User: The target is the S23 ribosomal protein from Dokdonia: MKIVQEPQFKQSFDMKRHALYNEAMDLFTLSRKLSNGNLQHSILNCPSEKELATNLSEFISHTALSLPMSIAEAAVTADYSKKLYFQKHIEERVSQLSKLCKKLEVLYRNRCHSVQQLAHKAHKLEAGFKKWSLQLTSQN

The starting binder is: PPEPPRYSFELPFLAGDNPADDPVDVRITFVPNEDGELEVESLEPNRPMTDAVKSGLQFLINLFLGWLRQ

The predicted pose of the binder on its target:
């Protein structure tokens, strides 16, 4: 089955240059590396903390996975009410993601660079989406 | 032997021609292949997908996977 290149996605053909899409892809990529065993368990004090870190990192990667496709969908739709629907949906998931990353950072007592990097990327993406939301609302 | 990790999420998809239609909620599951590259394992919509929805979803999936493989 050939890739759809027709009108509904013509505005999205330059998605490789979309700042929020690339930020979401970078965030997912890092979260995937961490969930695949790249967490520094030596910082953690006990087996229950290690299990929590594993579960959080998996949940983070699953939540982050949804963001690039949702961002791309929102970017390509011309309909204003559909854009608002996606805007709210994505903001909720980015907010949840930022909170999960903060929990993981606290669990690591702010001593794990890769977890700090992940939390920073989630916060930056959250801020970028709030800015995008304000721009969309102010134009209408 | 450990099973490969699965990555699942639900995507509300609104790429239909009728703006009044509710989104199709599609549960998408990715699994790494033998080379570690993600592939689609399943697409589970909450209702039948039109050709337009299928095509739009395939475009988003191909964009996502293409980014990962560069």
């Amino acid at each position: 089955m050939k890739i759809v290149q027709e009108p509904q996605f013509k505005q999205s053909f330059d998605m490789k240059r979309h700042a929020l899409y690339n930020e979401a892809m970078d965030l997912f990529t890092l979260s995937r590396k961490l969930s695949n065993g790249n967490l520094q368990h030596s910082i953690l004090n006990c087996p229950s903390e290690k299990e929590l870190a594993t579960n959080l990192s998996e949940f983070i990667s699953h939540t982050a996975l949804s963001l690039p496709m949702s961002i791309a969908e929102a970017a390509v739709t011309a309909d204003y009410s559909k854009k608002l629907y996606f805007q709210k949906h994505i903001e909720e998931r980015v907010s949840q993601l930022s909170k999960l990353c903060k929990k993981l950072e606290v669990l690591y007592r702010n001593r794990c660079h890769s977890v700090q990097q992940l939390a920073h990327k989630a916060h930056k993406l959250e801020a970028g989406f709030k800015k995008w939301s304000l721009q969309l609302t102010s134009q209408n | 032997p450990p099973e490969p990790p699965r990555y699942s999420f639900e995507l509300p998809f609104l790429a239909g021609d009728n703006p009044a239609d509710d989104p199709v909620d599609v549960r998408i599951t990715f699994v790494p292949n033998e080379d570690g590259e993600l592939e689609v394992e399943s697409l589970e919509p909450n209702r039948p997908m039109t050709d337009a929805v299928k095509s739009g979803l395939q475009f988003l999936i191909n964009l996502f996977l293409g980014w990962l493989r560069q």

Reply: All structures and binding outcomes here are computed predictions, not laboratory measurements.

User: What does p.Glu10Trp + p.Asn62Val do to the binder?

Reply: Glu10, on strand 1, grazes target Arg93, and Asn62, on the helix, has no lasting target contact. The predicted effect is neutral, so the starting binder remains the template. Trp10 also only grazes Arg93 and Val62 finds no partner, which probably explains the tolerance.

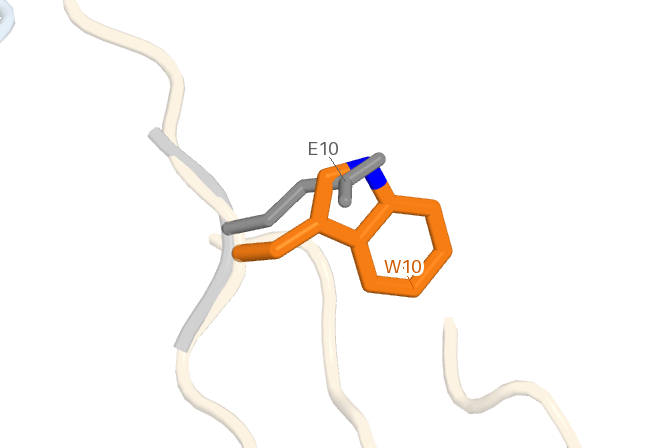
Close-up of p.Glu10Trp, old side chain gray and new orange, with no target residue (blue in close-ups) near enough to draw. Each close-up shows one of several predicted models, with close polar atoms joined by dashes; the text follows the consensus of the predictions, so the two can differ.

User: What about p.Pro12Ala + p.Phe64Leu?

Reply: Pro12, on strand 1, rests against target Tyr85 and His89, while helix residue Phe64 sits among target Met25, Phe28, Leu65, Pro68 and Met69. The pair is predicted to destabilize the complex greatly, and no reliable pose emerges. Both side chains shrink, so either could leave a nonpolar surface poorly covered.

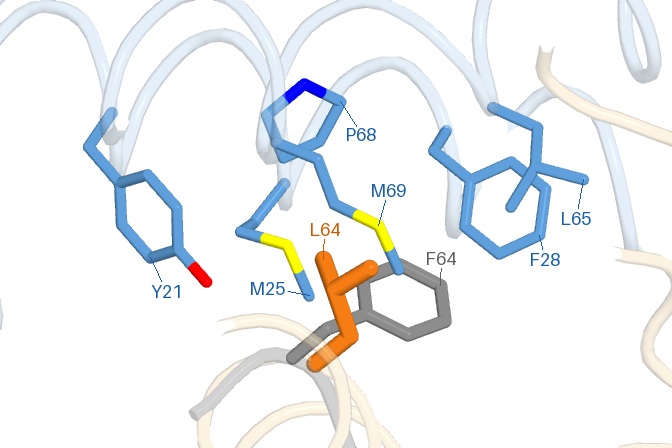
p.Phe64Leu laid onto the template's pose, with target Met25, Phe28, Leu65 and Met69.

User: And p.Ser8Tyr + p.Phe59His?

Reply: Ser8, on strand 1, brushes target His62 and Leu65, and helix residue Phe59 leans on target Phe9. This variant is far inferior by the score and cannot be placed with confidence. Tyrosine may crowd the strand, or the more polar histidine may pack less well.

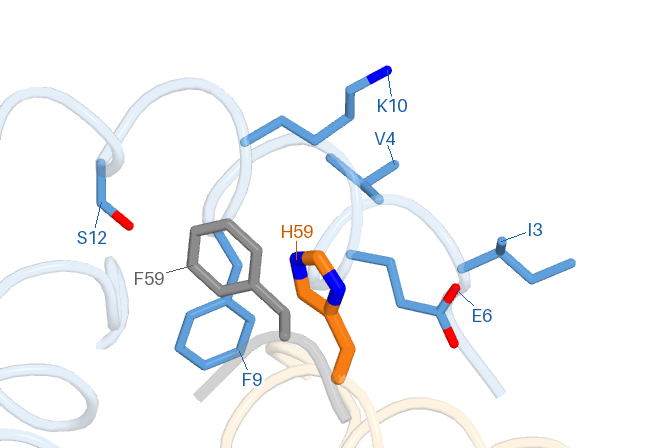
p.Phe59His with nearby target residues, including Phe9, Lys10 and Ser12.

User: How does p.Glu10Thr + p.Phe13Val fare?

Reply: Both lie on strand 1, where Glu10 grazes target Arg93 and Phe13 lies against target Glu73. The predicted effect is positive, and this becomes the template. Thr10 and Val13 hardly reach those partners, but binder Tyr7 gains contact with target His62 and Leu65, and binder Pro12 with target Phe86. Beta-branched residues favor strands, so the pair may help this one settle.

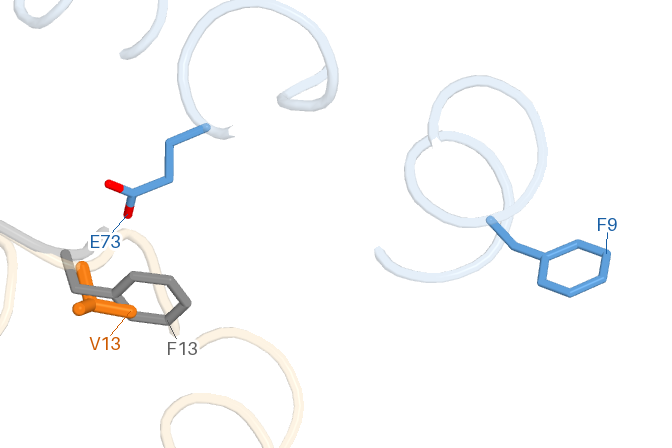
p.Phe13Val with target Phe9 and Glu73.

User: What happens with p.Phe64Tyr + p.Trp67Arg on the helix?

Reply: Phe64 fills its nonpolar patch and makes a backbone hydrogen bond to target Tyr21. Trp67 hydrogen-bonds to target Asn22 and covers Met25 and Asp26. These replacements are predicted to destabilize the complex. Tyr64 keeps most of the packing and bonds to the backbone of target Leu65, while Arg67 keeps Asn22 and Met25 and forms a salt bridge with Asp26. Burying polar groups may cost more than these bonds repay.

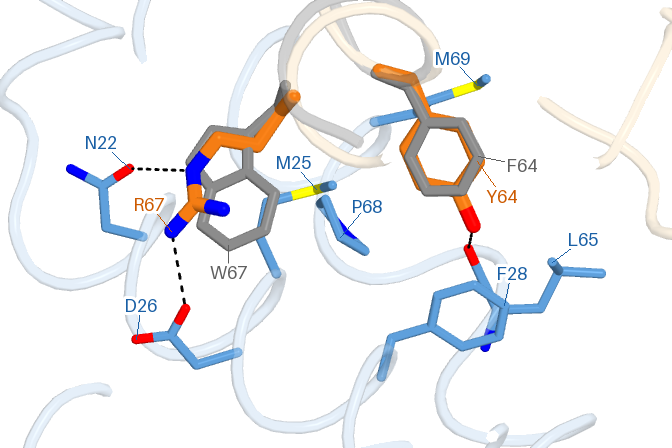
p.Phe64Tyr + p.Trp67Arg with target Asn22, Met25, Asp26, Phe28 and Leu65.

User: And p.Leu14Ile + p.Trp67Arg?

Reply: Loop residue Leu14 touches target Lys82 and Phe86, its backbone bonding to Glu73; Trp67 meets target Asn22, Met25 and Asp26. The score is about level, and the template stays. Ile14 keeps those contacts and adds target Tyr85, and Arg67 again bridges to Asp26. Arginine thus looks tolerable, making Tyr64 the likelier liability in the previous round.

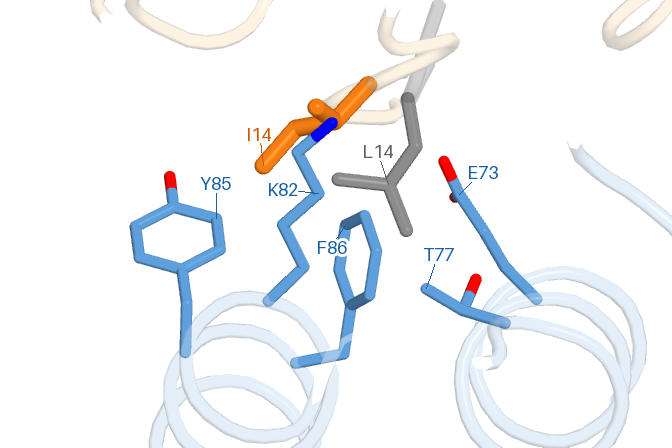
p.Leu14Ile with target Glu73, Lys82, Tyr85 and Phe86.

User: What does p.Pro23Met + p.Ile28Arg do?

Reply: Pro23, in a loop, rests on target Tyr85, and Ile28, on strand 2, just reaches target Met69. The predicted effect is strongly negative, with no dependable pose. Losing proline may loosen the loop, or arginine may bring charge into nonpolar surroundings.

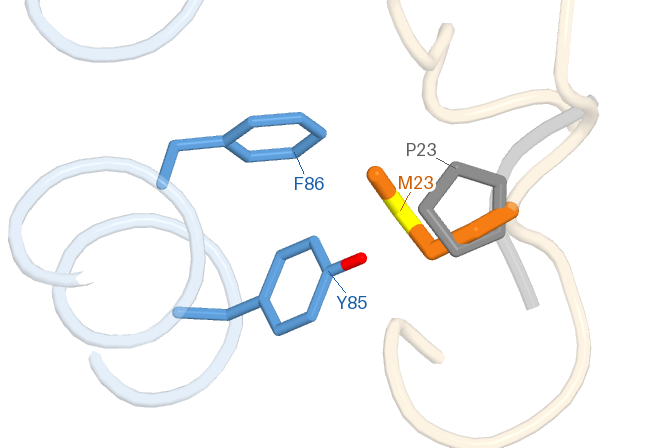
p.Pro23Met laid onto the template's pose, with target Tyr85 and Phe86.

User: How about p.Ala52Gln + p.Phe59Tyr on the helix?

Reply: Ala52 has no regular target partner, and Phe59 now touches target Ser12. The prediction is essentially unchanged, so neither is kept. Gln52 stays free, and Tyr59 skims target Gln11, Met15 and Val76, suggesting an edge position with room for a hydroxyl.

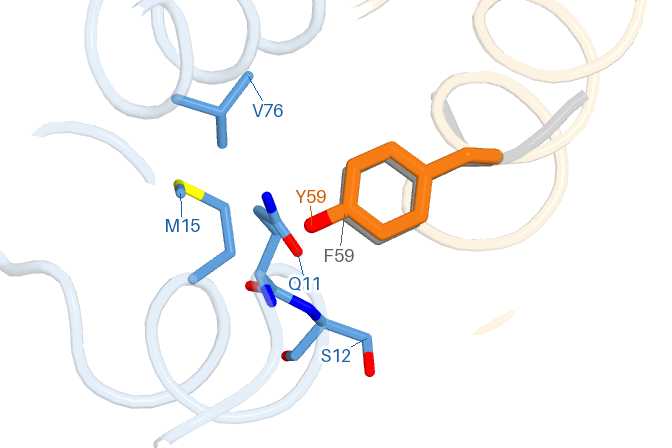
p.Phe59Tyr with target Gln11, Ser12, Met15 and Val76.

User: What comes of p.Phe9Asp + p.Leu60Asn?

Reply: Binder Phe9, on strand 1, lies across target Leu65, Ser66 and Met69, and helix residue Leu60 meets target Met69, Ala72 and Glu73. The pair is predicted to stabilize the complex and joins the template. Asp9 hydrogen-bonds to the side chain and backbone of Ser66 and forms a salt bridge with target Arg93, while Asn60 bonds to the backbone of Met69. Binder Ser8 gains a backbone bond to target His62, though binder Leu14 loses its bond to Glu73. Matching the target's polar groups plausibly outweighs the lost nonpolar contact.

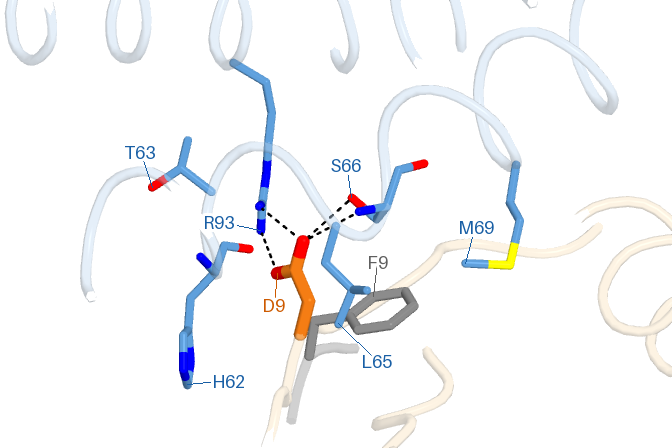
p.Phe9Asp with target Leu65, Ser66, Met69 and Arg93.

User: And p.Asp9Tyr + p.Ser55Thr?

Reply: Asp9 holds target Ser66 and Arg93, while Ser55, on the helix, has no stable target contact. By the score, the variant is far inferior. Tyr9 lies on target Leu65, Ser66 and Met69 much as phenylalanine does, and Thr55 remains unengaged. Losing aspartate's hydrogen bonds and salt bridge is the likely cause.

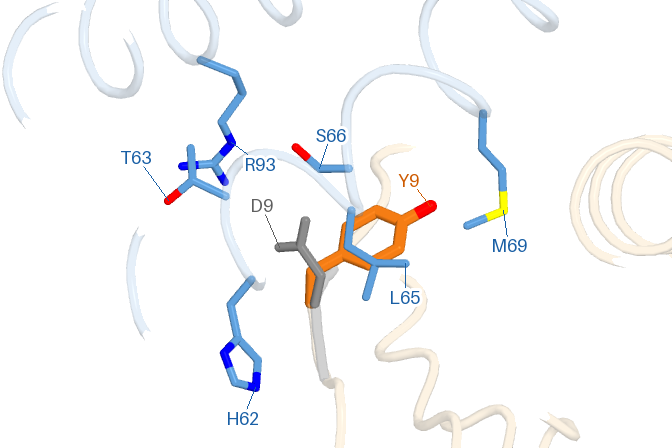
p.Asp9Tyr with target Leu65, Ser66, Met69 and Arg93.

User: What about p.Asn18Val + p.Gly56Leu?

Reply: Loop residue Asn18 brushes target Lys82, and Gly56, on the helix, brushes target Phe9. The result is superior by the score and becomes the template. Val18 remains peripheral, but Leu56 settles against target Glu73, binder Leu14 regains backbone bonds to Glu73 and Lys82, and binder Asp9 reaches target His62. Leucine may fill a gap and steady the helix, though its share is not isolated.

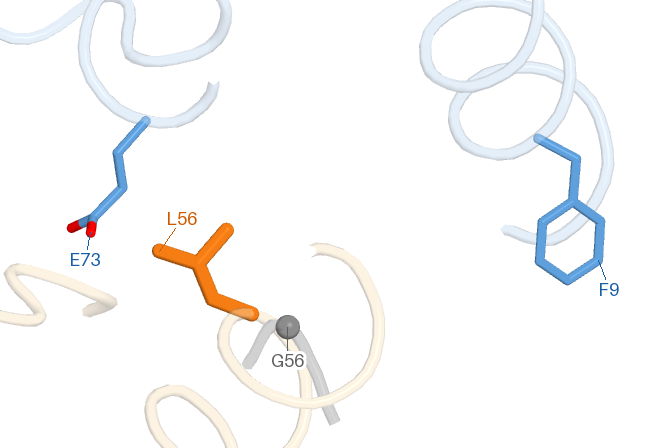
p.Gly56Leu with target Phe9 and Glu73.

User: How does p.Val13Leu + p.Gly66Ala do?

Reply: Val13, on strand 1, lightly touches target Glu73, as helix residue Gly66 does target Lys16. A large destabilization is predicted, without a trustworthy pose. Such faint contacts do not explain it, though either site may lack room.

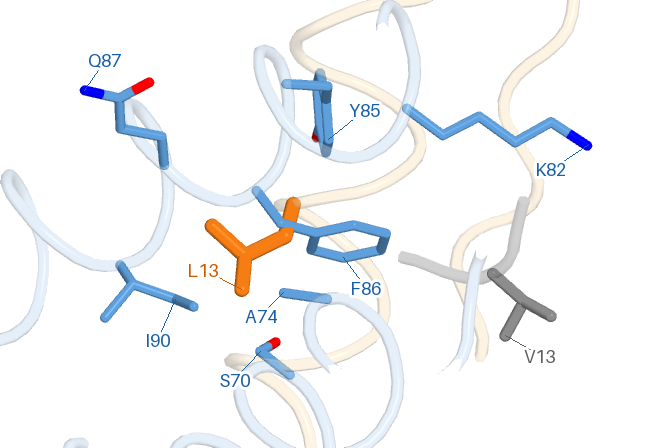
p.Val13Leu laid onto the template's pose, with target Ser70, Ala74, Tyr85 and Phe86.

User: And p.Leu38Gln + p.Phe64Leu?

Reply: Leu38, on strand 3, presses against target Phe28 and Arg32, and Phe64 against target Met25, Phe28, Leu65 and Met69. The predicted effect is sharply negative, leaving the binder's placement uncertain. Both replacements probably thin the nonpolar cover around Phe28. Leu64 also features in the second round's large drop, but never appears alone.

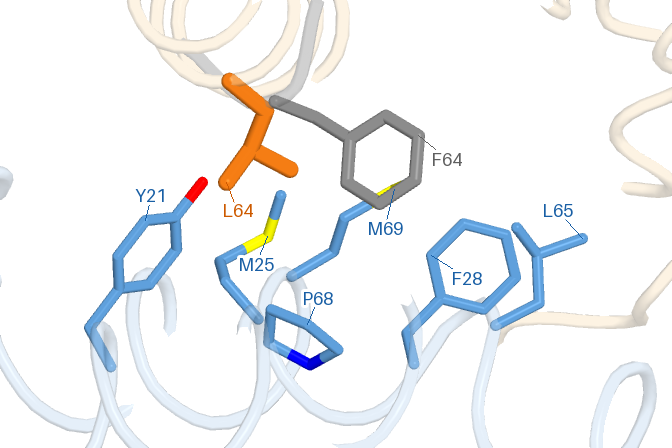
p.Phe64Leu laid onto the template's pose, with target Tyr21, Met25, Phe28 and Leu65.

User: What does p.Ala20Phe + p.Phe30Gln do?

Reply: Loop residue Ala20 nestles against target Ser81 and Lys82, and Phe30, on strand 2, covers target Leu65 and Met69. This round is predicted to destabilize the complex severely and yields no convincing pose. A ring may not fit at 20, or glutamine may suit the nonpolar site at 30 poorly.

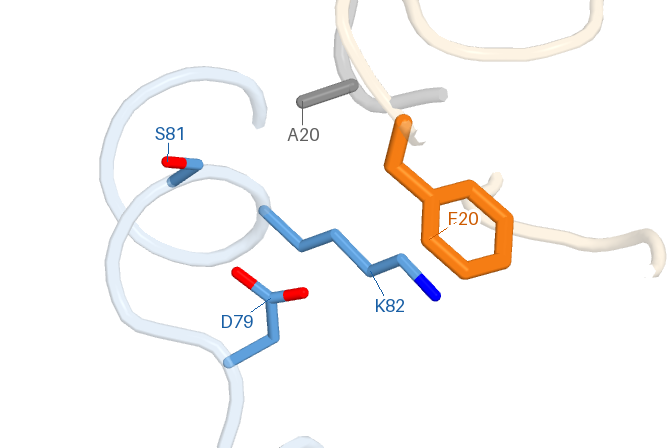
p.Ala20Phe laid onto the template's pose, with target Asp79, Ser81 and Lys82.

User: How about p.Asp22Asn + p.Asn60Leu?

Reply: Asp22, in a loop, has no consistent target partner, while Asn60 bonds to the backbone of target Met69. The predicted effect is negligible, and the template holds. Asn22 stays free, and Leu60 again meets target Met69, Ala72 and Glu73. Packing apparently substitutes for the bond, which points to Asp9 as the main contributor when it arrives with Asn60.

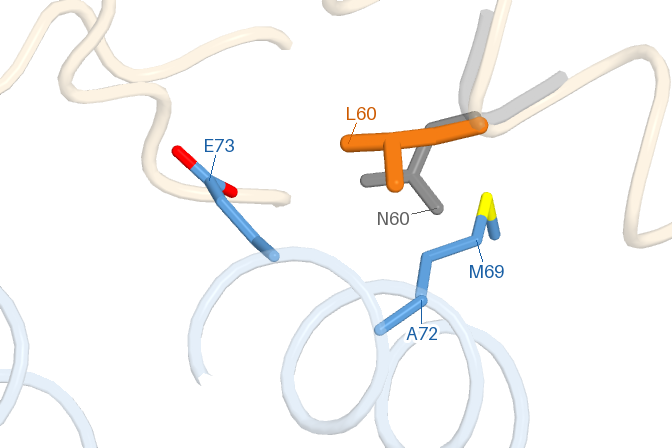
p.Asn60Leu with target Met69, Ala72 and Glu73.

User: And p.Pro23Met + p.Phe64Tyr?

Reply: Loop residue Pro23 sits on target Tyr85, and helix residue Phe64 in the patch around target Met25 and Phe28. The variant is far inferior by the score. The binder adopts a different pose, with Met23 on target Lys82, Tyr85 and Phe86, and Tyr64 on target Leu65 and Ser66. A looser loop or a hydroxyl resisting burial could drive the shift.

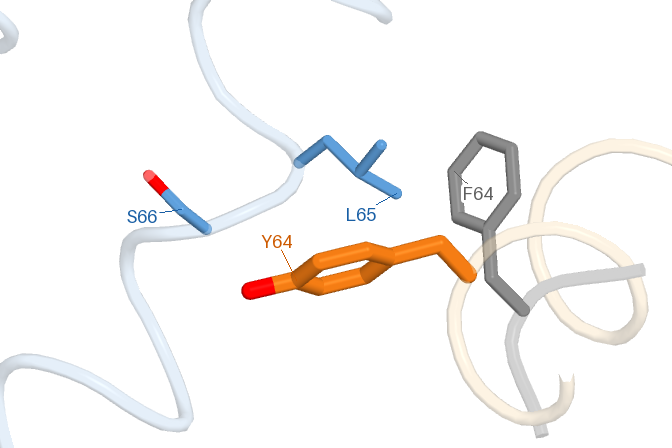
p.Phe64Tyr with the template laid onto the new pose, beside target Leu65 and Ser66.

User: Which design ranks highest overall?

Reply: The template carrying p.Phe9Asp + p.Glu10Thr + p.Phe13Val + p.Asn18Val + p.Gly56Leu + p.Leu60Asn is far superior to the start by the score, with a confidently predicted interface: PPEPPRYSDTLPVLAGDVPADDPVDVRITFVPNEDGELEVESLEPNRPMTDAVKSLLQFNINLFLGWLRQ

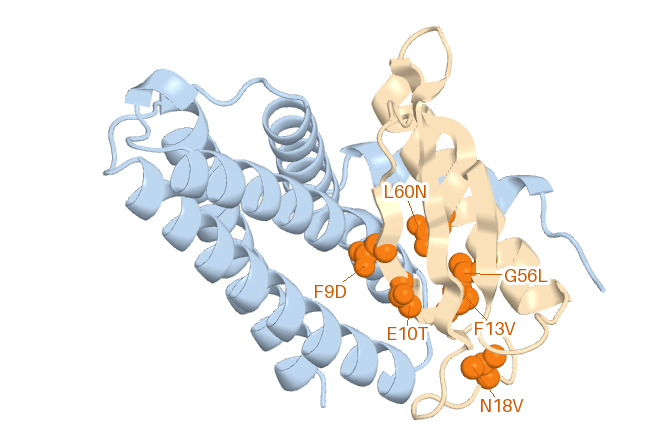
The final complex, target pale blue and binder pale orange, with side chains that differ from the start as orange spheres.

User: What does this target want from a binder?

Reply: The predictions favor nonpolar cover over target Met25, Phe28, Leu65 and Met69, supplied by binder Phe64, Phe30, Leu38 and Tyr7. Beside it, they favor aspartate at binder position 9, pairing with target Ser66 and Arg93. Binder Pro12, Leu14 and Pro23 cover the area around target Tyr85, while the loop backbone bonds to target Glu73 and Lys82.

On the binder, Thr10 with Val13, and Val18 with Leu56, are favored as pairs. Position 60 appears to accept asparagine or leucine, 14 leucine or isoleucine, and 67 tryptophan or arginine. Although the evidence comes from paired replacements, the predictions argue against an aromatic ring at 9, leucine or tyrosine at 64, polar side chains at 28, 30 or 38, extra bulk at 13 or 20, and losing proline at 12 or 23.